Target, the calponin-homology (CH) domain of Dictyostelium discoideum fimbrin: LPVEEILLRWFNYHLAAAGSQRRVKNFSGDIKDSECYTILLKQIAPKDAGVETSALNISNLDQRAVKVLENADKLGCKKFLKPKDIVTGFQKLNLAFVANLFNTHP

Starting nanobody, numbered sequentially along the chain: EVQLVESGGGVVQPGGSLRLSCAASGFTFKYYKMYWYRQAAGIERELIATIGVEDDITYVDSVKGRFTISRDNSENTMYLQMNSLRAEDTGLYYCARREDLSGPEKYWGQGTLVTVSS

Co-folded model of the target and the binder:
């Protein structure tokens, strides 16, 4: 029923399909390192969108988050989320961002 | 539990070659940037090569052209092919993995010894 739980199940479905051992239980602490977002975006993207997992090569979390949002932009998703919202785990904005991804790339 | 096990070290003459392996377990290997470091006696551990996701590779200048890093994600193994070995390449060679969110800087193996001597 709750939208957050639907989105968590969808997110974790894609993480499992990618072969990742990571799971998200929230849109705050569990998304801060951009690893789960990077995997999700690669999973939902068409092959020719140019979405990459190269954010995982970057150790600086702010720069990783910038790369995540660059990949999201390749999917045509609106860019209201800022890198600091990912790194600080700002739940309301991350929830809205994931909802947008779900609605545009189920 | 994250585990990294190096192998392939040994004694070799100058100009010789060795191939090191790093067997990884306890994590989803293909999603992690991996590192080779070495440590000579009396010197701090130094980075020598990195291999990231999608084969994003870097080398320090002292090994560029002589060493080749590679990985086999299906075997959870990273490699270091070392050619044209020199006496200054002698040391303990470690593989490492980037830490997750917070905590220690990196996860380390136990090391494998490479000795280059005539």
């Amino acid at each position: 029923l709750p939208v957050e739980e639907i989105l968590l199940r969808w997110f974790n479905y894609h993480l499992a399909a990618a072969g990742s051992q990571r799971r998200v239980k929230n849109f705050s602490g569990d998304i801060k390192d951009s690893e789960c977002y990077t995997i999700l975006l690669k999973q939902i993207a068409p092959k020719d969108a140019g979405v990459e997992t190269s954010a995982l090569n970057i150790s600086n979390l702010d720069q990783r988050a910038v790369k995540v949002l660059e990949n999201a932009d390749k999917l045509g998703c609106k860019k209201f989320l800022k890198p600091k919202d990912i790194v600080t785990g700002f739940q309301k904005l991350n929830l809205a961002f994931v909802a947008n991804l779900f609605n545009t790339h189920p | 539990e994250v585990q990294l096990v190096e192998s392939g070290g040994g004694v070799v003459q100058p100009g010789g070659s060795l191939r090191l392996s790093c067997a990884a377990s306890g994590f989803t290997f293909k999603y992690y940037k991996m590192y080779w470091y070495r440590q000579a006696a009396g010197i701090e551990r130094e980075l020598i090569a990195t291999i990231g996701v999608e084969d994003d590779i870097t080398y320090v200048d002292s090994v560029k052209g002589r060493f080749t890093i590679s990985r086999d994600n299906s075997e959870n193994t990273m490699y270091l092919q070392m050619n044209s070995l020199r006496a200054e390449d002698t040391g303990l060679y470690y593989c490492a993995r980037r830490e997750d969110l917070s905590g220690p800087e990196k996860y380390w193996g136990q090391g494998t010894l490479v000795t280059v001597s005539s």

Every structure and binding outcome described here came from computation rather than experiment.

## Mutant 1

Tyr31→Gly and Val53→Gly were made in the starting nanobody, the first baseline. Tyr31 in CDR1 had hydrogen-bonded to the target's Ala18 backbone and lain against its Ser20, Ile39 and Leu56. Val53 in CDR2 had contacted target Leu56 and bonded through its backbone to Asn57. Predicted binding showed a large loss, and no reliable complex emerged. Removing both side chains probably uncovered a hydrophobic patch and loosened the loops.

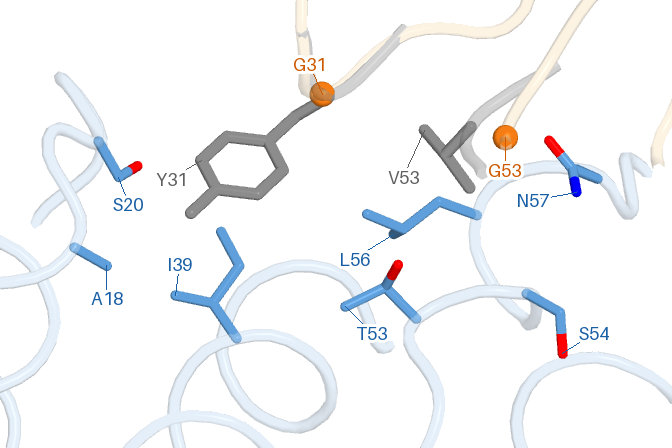
Tyr31→Gly and Val53→Gly overlaid on the baseline pose (old side chains gray, new orange), with target residues including Ile39 and Leu56 in blue. Only one of the repeated predictions is pictured each time, with dashes for its possible hydrogen bonds; the text counts only contacts that most of the models share.

## Mutant 2

Phe27→Tyr (CDR1) and Gly52→Tyr (CDR2) replaced residues that had only grazed target Gln21 and Asn57, respectively. Modeling suggested that the binder lost much of its affinity. Its placement became uncertain, perhaps because position 52 lacked room for a ring.

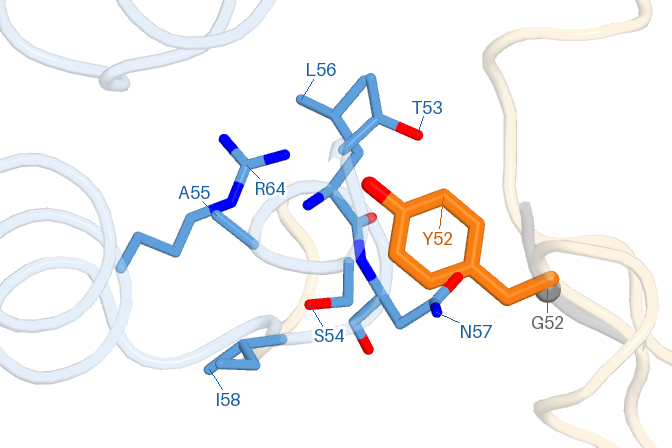
Gly52→Tyr overlaid on the baseline pose near target Leu56, Asn57 and Ile58.

## Mutant 3

Phe27→Tyr was next paired with Tyr32→Lys in CDR1. Phe27 had brushed target Gln21, and Tyr32 had rested against target Glu35. The modeled complex was likely tighter than the baseline's, and both mutations were carried forward.

Binder Lys32 formed a salt bridge with target Glu35, although it also approached the like-charged Arg22. Tyr27 remained marginal, Tyr31 added packing against target Ala18, and Thr28 lost its hydrogen bond to the target's Gln21 backbone. Charge pairing was the likeliest benefit, but neither mutation was tested alone.

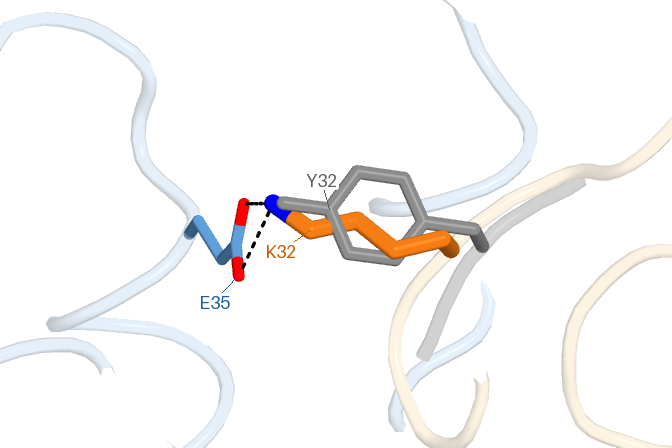
Tyr32→Lys beside target Glu35.

## Mutant 4

Tyr27→Phe was combined with Asp56→Pro in CDR2. Tyr27 had skimmed target Gln21, while Asp56 had packed against and hydrogen-bonded to target Asn57. Binding was predicted to deteriorate.

Phe27 and Thr28 gained hydrogen bonds to target Gln21, but Pro56 scarcely reached Asn57, and binder Val53 and Glu54 each lost a contact with target Thr53. Proline lacks a polar side chain and restricts the backbone, so it may have disturbed CDR2.

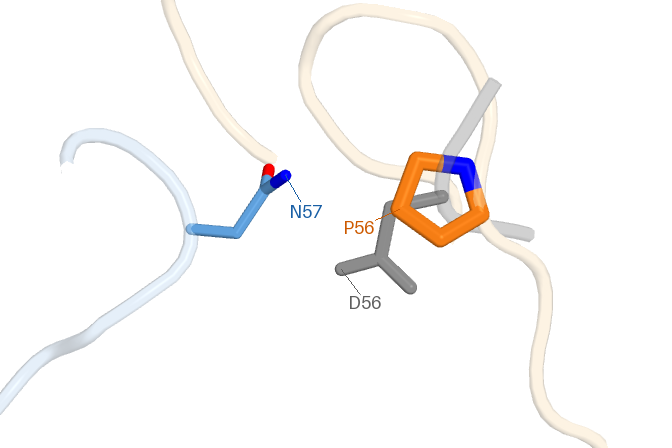
Asp56→Pro beside target Asn57.

## Mutant 5

Tyr31→Gly was paired with Leu101→Gly in CDR3. Tyr31 had engaged target Ala18, Ser20, Ile39 and Leu56, and Leu101 had leaned on target Leu61 and Arg64. The computed verdict was a large loss, with no dependable binding mode. Glycine presumably could not replace the packing in either loop.

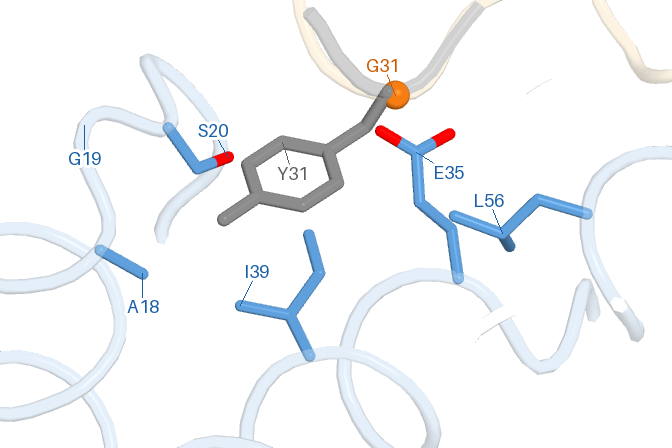
Tyr31→Gly overlaid on the baseline pose near target Ala18, Ile39 and Leu56.

## Mutant 6

Lys32→His and Lys33→Asn changed adjacent CDR1 residues. The first had formed the salt bridge with target Glu35, and the second had lightly touched target Asn57. The model suggested that the pair severely hindered recognition. No clear pose remained, possibly because largely neutral histidine could not sustain the charge pair.

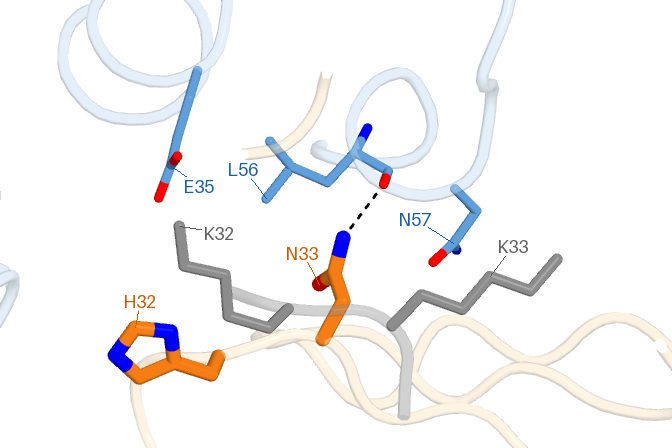
Lys32→His and Lys33→Asn with target Glu35, Leu56 and Asn57.

## Mutant 7

Gly52→Leu and Asp56→Leu both lay beside target Asn57, which Gly52 had grazed and Asp56 had hydrogen-bonded. Predicted binding fell far below the baseline, and the binder could not be placed reliably. Crowding at position 52 and lost polarity at position 56 were both plausible causes.

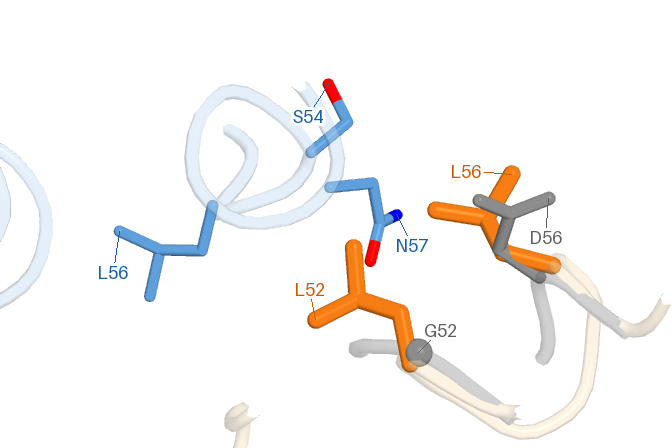
Gly52→Leu and Asp56→Leu overlaid on the baseline pose near target Ser54, Leu56 and Asn57.

## Mutant 8

Tyr31→Leu and Leu101→Asp replaced residues that had covered the target's Ile39 and Leu56 patch and its Leu61 and Arg64, respectively. Modeling suggested a steep drop in affinity and gave no convincing complex. Leucine lacks tyrosine's reach and hydroxyl, and aspartate may have been unwelcome near the target's nonpolar Leu61.

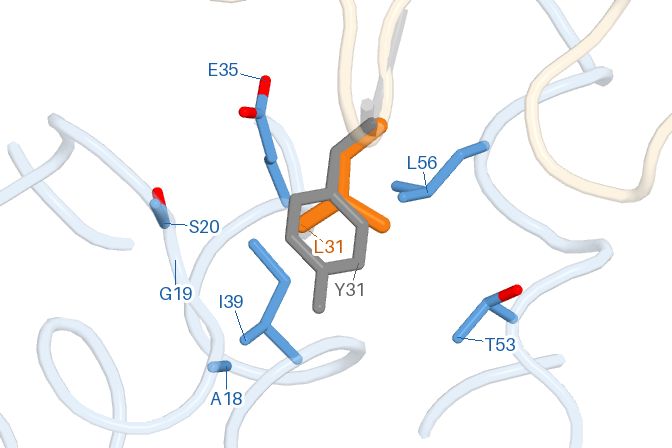
Tyr31→Leu overlaid on the baseline pose near target Ala18, Ile39 and Leu56.

## Mutant 9

Tyr27→Phe was combined with Asp100→Ile in CDR3. Tyr27 had only brushed target Gln21, and Asp100 had made no consistent contact. The complex was predicted to be tighter, and this mutant became the baseline.

Ile100 packed against target Asp33 and Arg64, and Leu101 reached the target's Lys32. Phe27 and Thr28 hydrogen-bonded to target Gln21, though Tyr31 lost its packing against Ala18. Isoleucine probably added buried surface while removing a negative charge near target Asp33. The Gln21 bonds had also appeared in mutant 4 without a net gain, which pointed toward Ile100 but did not isolate it.

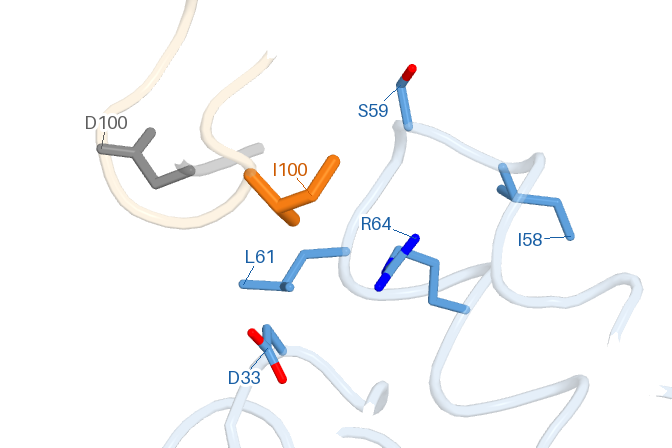
Asp100→Ile among target Asp33, Leu61 and Arg64.

## Mutant 10

Lys33→His and Gly52→Gln both bordered target Asn57. Lys33 had packed against it and bonded to its backbone, whereas Gly52 had hardly touched it. Predicted binding deteriorated sharply, leaving no trustworthy pose. Histidine may have lacked lysine's reach, and glutamine may have crowded the loop.

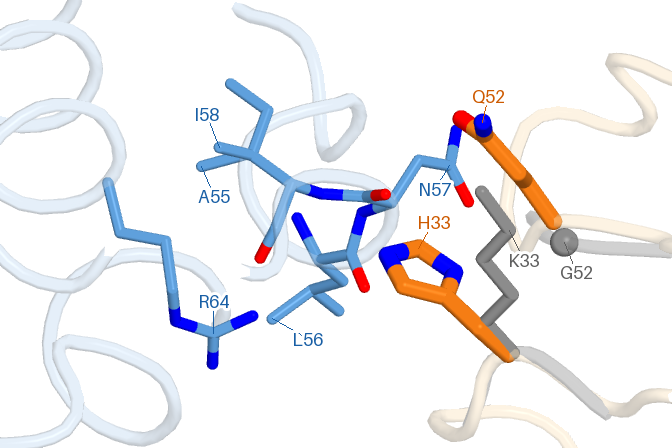
Lys33→His and Gly52→Gln overlaid on the baseline pose near target Leu56, Asn57 and Ile58.

## Mutant 11

Glu54→Phe and Asp56→Val replaced two CDR2 acids. Glu54 had hydrogen-bonded to the side chain and backbone of target Thr53, close to the like-charged Glu52, and Asp56 had contacted target Asn57. The computed call was a large loss, with the binding mode unresolved. Losing polar contacts apparently outweighed any relief from repulsion.

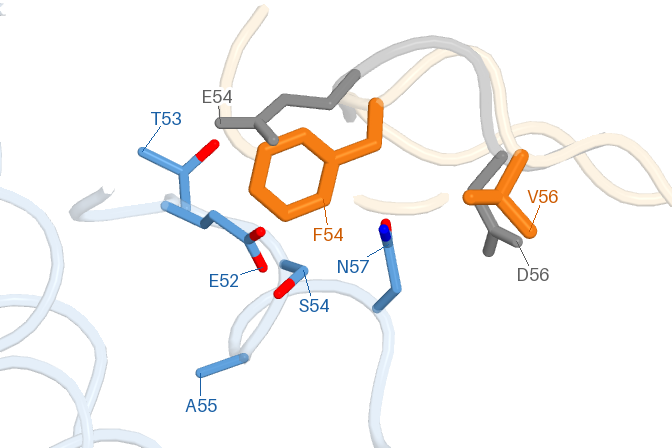
Glu54→Phe and Asp56→Val overlaid on the baseline pose near target Glu52, Thr53 and Asn57.

## Mutant 12

Tyr35→Asn in CDR1 accompanied Ile100→Tyr. Tyr35 had skimmed target Ser59, and Ile100 had rested on target Asp33 and Arg64. The model suggested strongly impaired recognition.

Tyr100 kept both partners, hydrogen-bonded to target Asp33 and reached Ser59, while Asn35 made no steady contact. Leu101 lost target Lys32 and Asp33, and Phe27 lost its bond to target Gln21. The larger ring may have displaced Leu101, or Tyr35 may have supported the binder's loops.

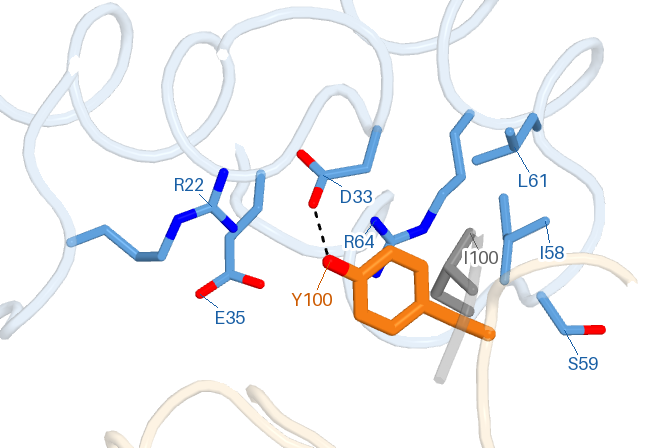
Ile100→Tyr among target Asp33, Ser59 and Arg64.

## Mutant 13

Phe27→Tyr was joined by Glu54→Ala. The Phe27 backbone had bonded to target Gln21, and Glu54 to target Thr53. Predicted binding was far weaker than the baseline's, and no credible complex formed. Because Tyr27 had been tolerated in mutant 3, removal of the Glu54 carboxylate was the likelier cause.

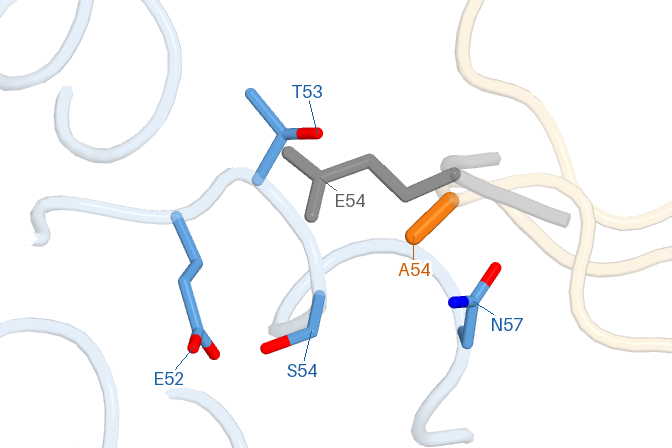
Glu54→Ala overlaid on the baseline pose near target Glu52 and Thr53.

## Mutant 14

Val53→Ile and Asp56→Arg enlarged two CDR2 residues. Val53 had engaged target Thr53, Leu56 and Asn57, and Asp56 had lain against Asn57. Modeling suggested that the binder lost affinity. Both new residues kept those contacts, and only Glu54's packing against target Thr53 disappeared, so the contacts explained little of the result.

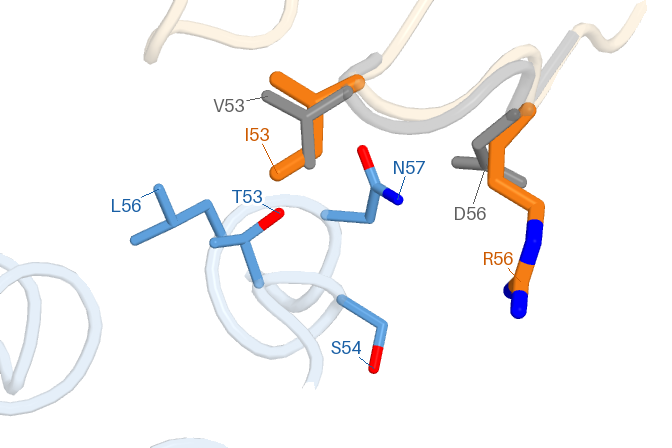
Val53→Ile and Asp56→Arg with target Thr53, Leu56 and Asn57.

## Mutant 15

Gly52→Gln was paired with Ile100→Trp. Gly52 had grazed target Asn57, and Ile100 had contacted target Asp33 and Arg64. The complex was expected to be far looser, and its geometry was uncertain. Either larger side chain could have been too bulky for its site.

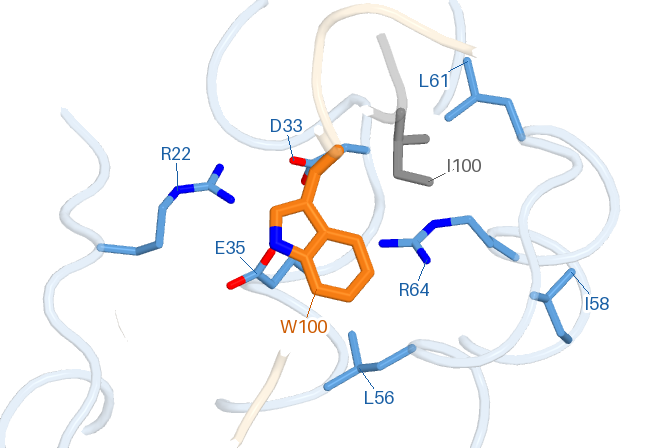
Ile100→Trp overlaid on the baseline pose near target Asp33, Leu61 and Arg64.

## Mutant 16

Lys32→Tyr restored a starting residue alongside Asp56→Val. Binder Lys32 had paired with target Glu35, and Asp56 had packed against target Asn57. In the model, binding probably deteriorated.

Tyr32 packed against and hydrogen-bonded to target Glu35, but Val56 scarcely met Asn57, and binder Lys33 lost its bond to that residue's backbone. The missing salt bridge, the reduced hold on Asn57, or both could have been responsible.

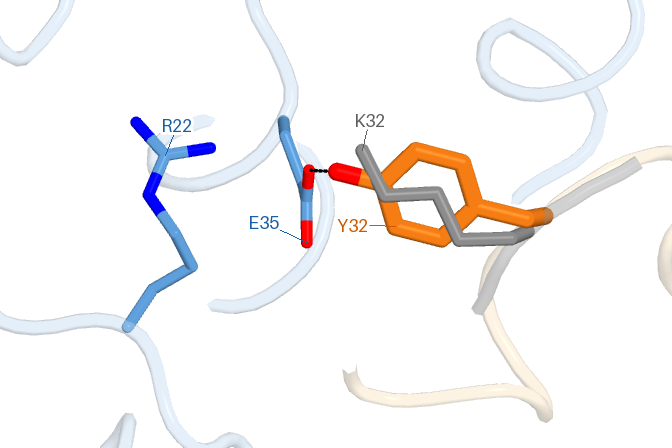
Lys32→Tyr with target Arg22 and Glu35.

## Mutant 17

Lys33→Val and Val53→His replaced two residues that had hydrogen-bonded to target Asn57, with Val53 also touching target Thr53 and Leu56. The predicted outcome was a large loss, without a well-defined pose. Valine cannot reproduce lysine's side-chain bonding, and histidine may have fitted poorly against target Leu56.

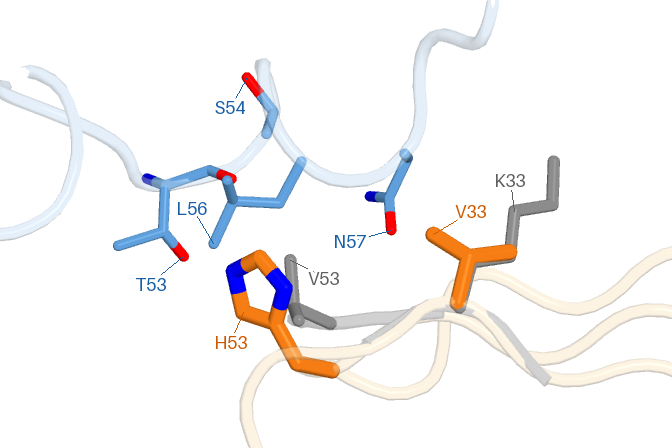
Lys33→Val and Val53→His overlaid on the baseline pose near target Thr53, Leu56 and Asn57.

## Final design and target preferences

Mutant 9 was the best design overall. It differed from the start by Tyr32→Lys and Asp100→Ile and was predicted to bind far better, with moderate confidence in its interface.

Final sequence: EVQLVESGGGVVQPGGSLRLSCAASGFTFKYKKMYWYRQAAGIERELIATIGVEDDITYVDSVKGRFTISRDNSENTMYLQMNSLRAEDTGLYYCARREILSGPEKYWGQGTLVTVSS

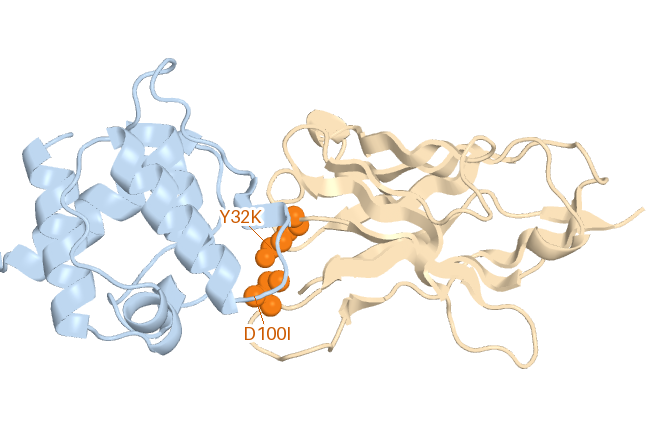
The final complex, with the target pale blue, the binder pale orange, and binder Lys32 and Ile100 as orange spheres.

In CDR1, the predictions favored tyrosine at position 31 over target Ile39 and Leu56, lysine at 32 opposite target Glu35, and lysine at 33 reaching the target's Asn57 backbone. In CDR2, they favored glycine at 52, a compact hydrophobic valine at 53, and acidic side chains at 54 and 56 facing target Thr53 and Asn57. In CDR3, they favored medium-sized aliphatic residues at 100 and 101 against target Asp33, Leu61 and Arg64.

The predictions disfavored designs that shrank binder Tyr31, added a side chain at 52, replaced Lys33, Glu54 or Asp56, or placed an aromatic ring at 100. Because all mutations came in pairs, these preferences for individual positions remained inferences.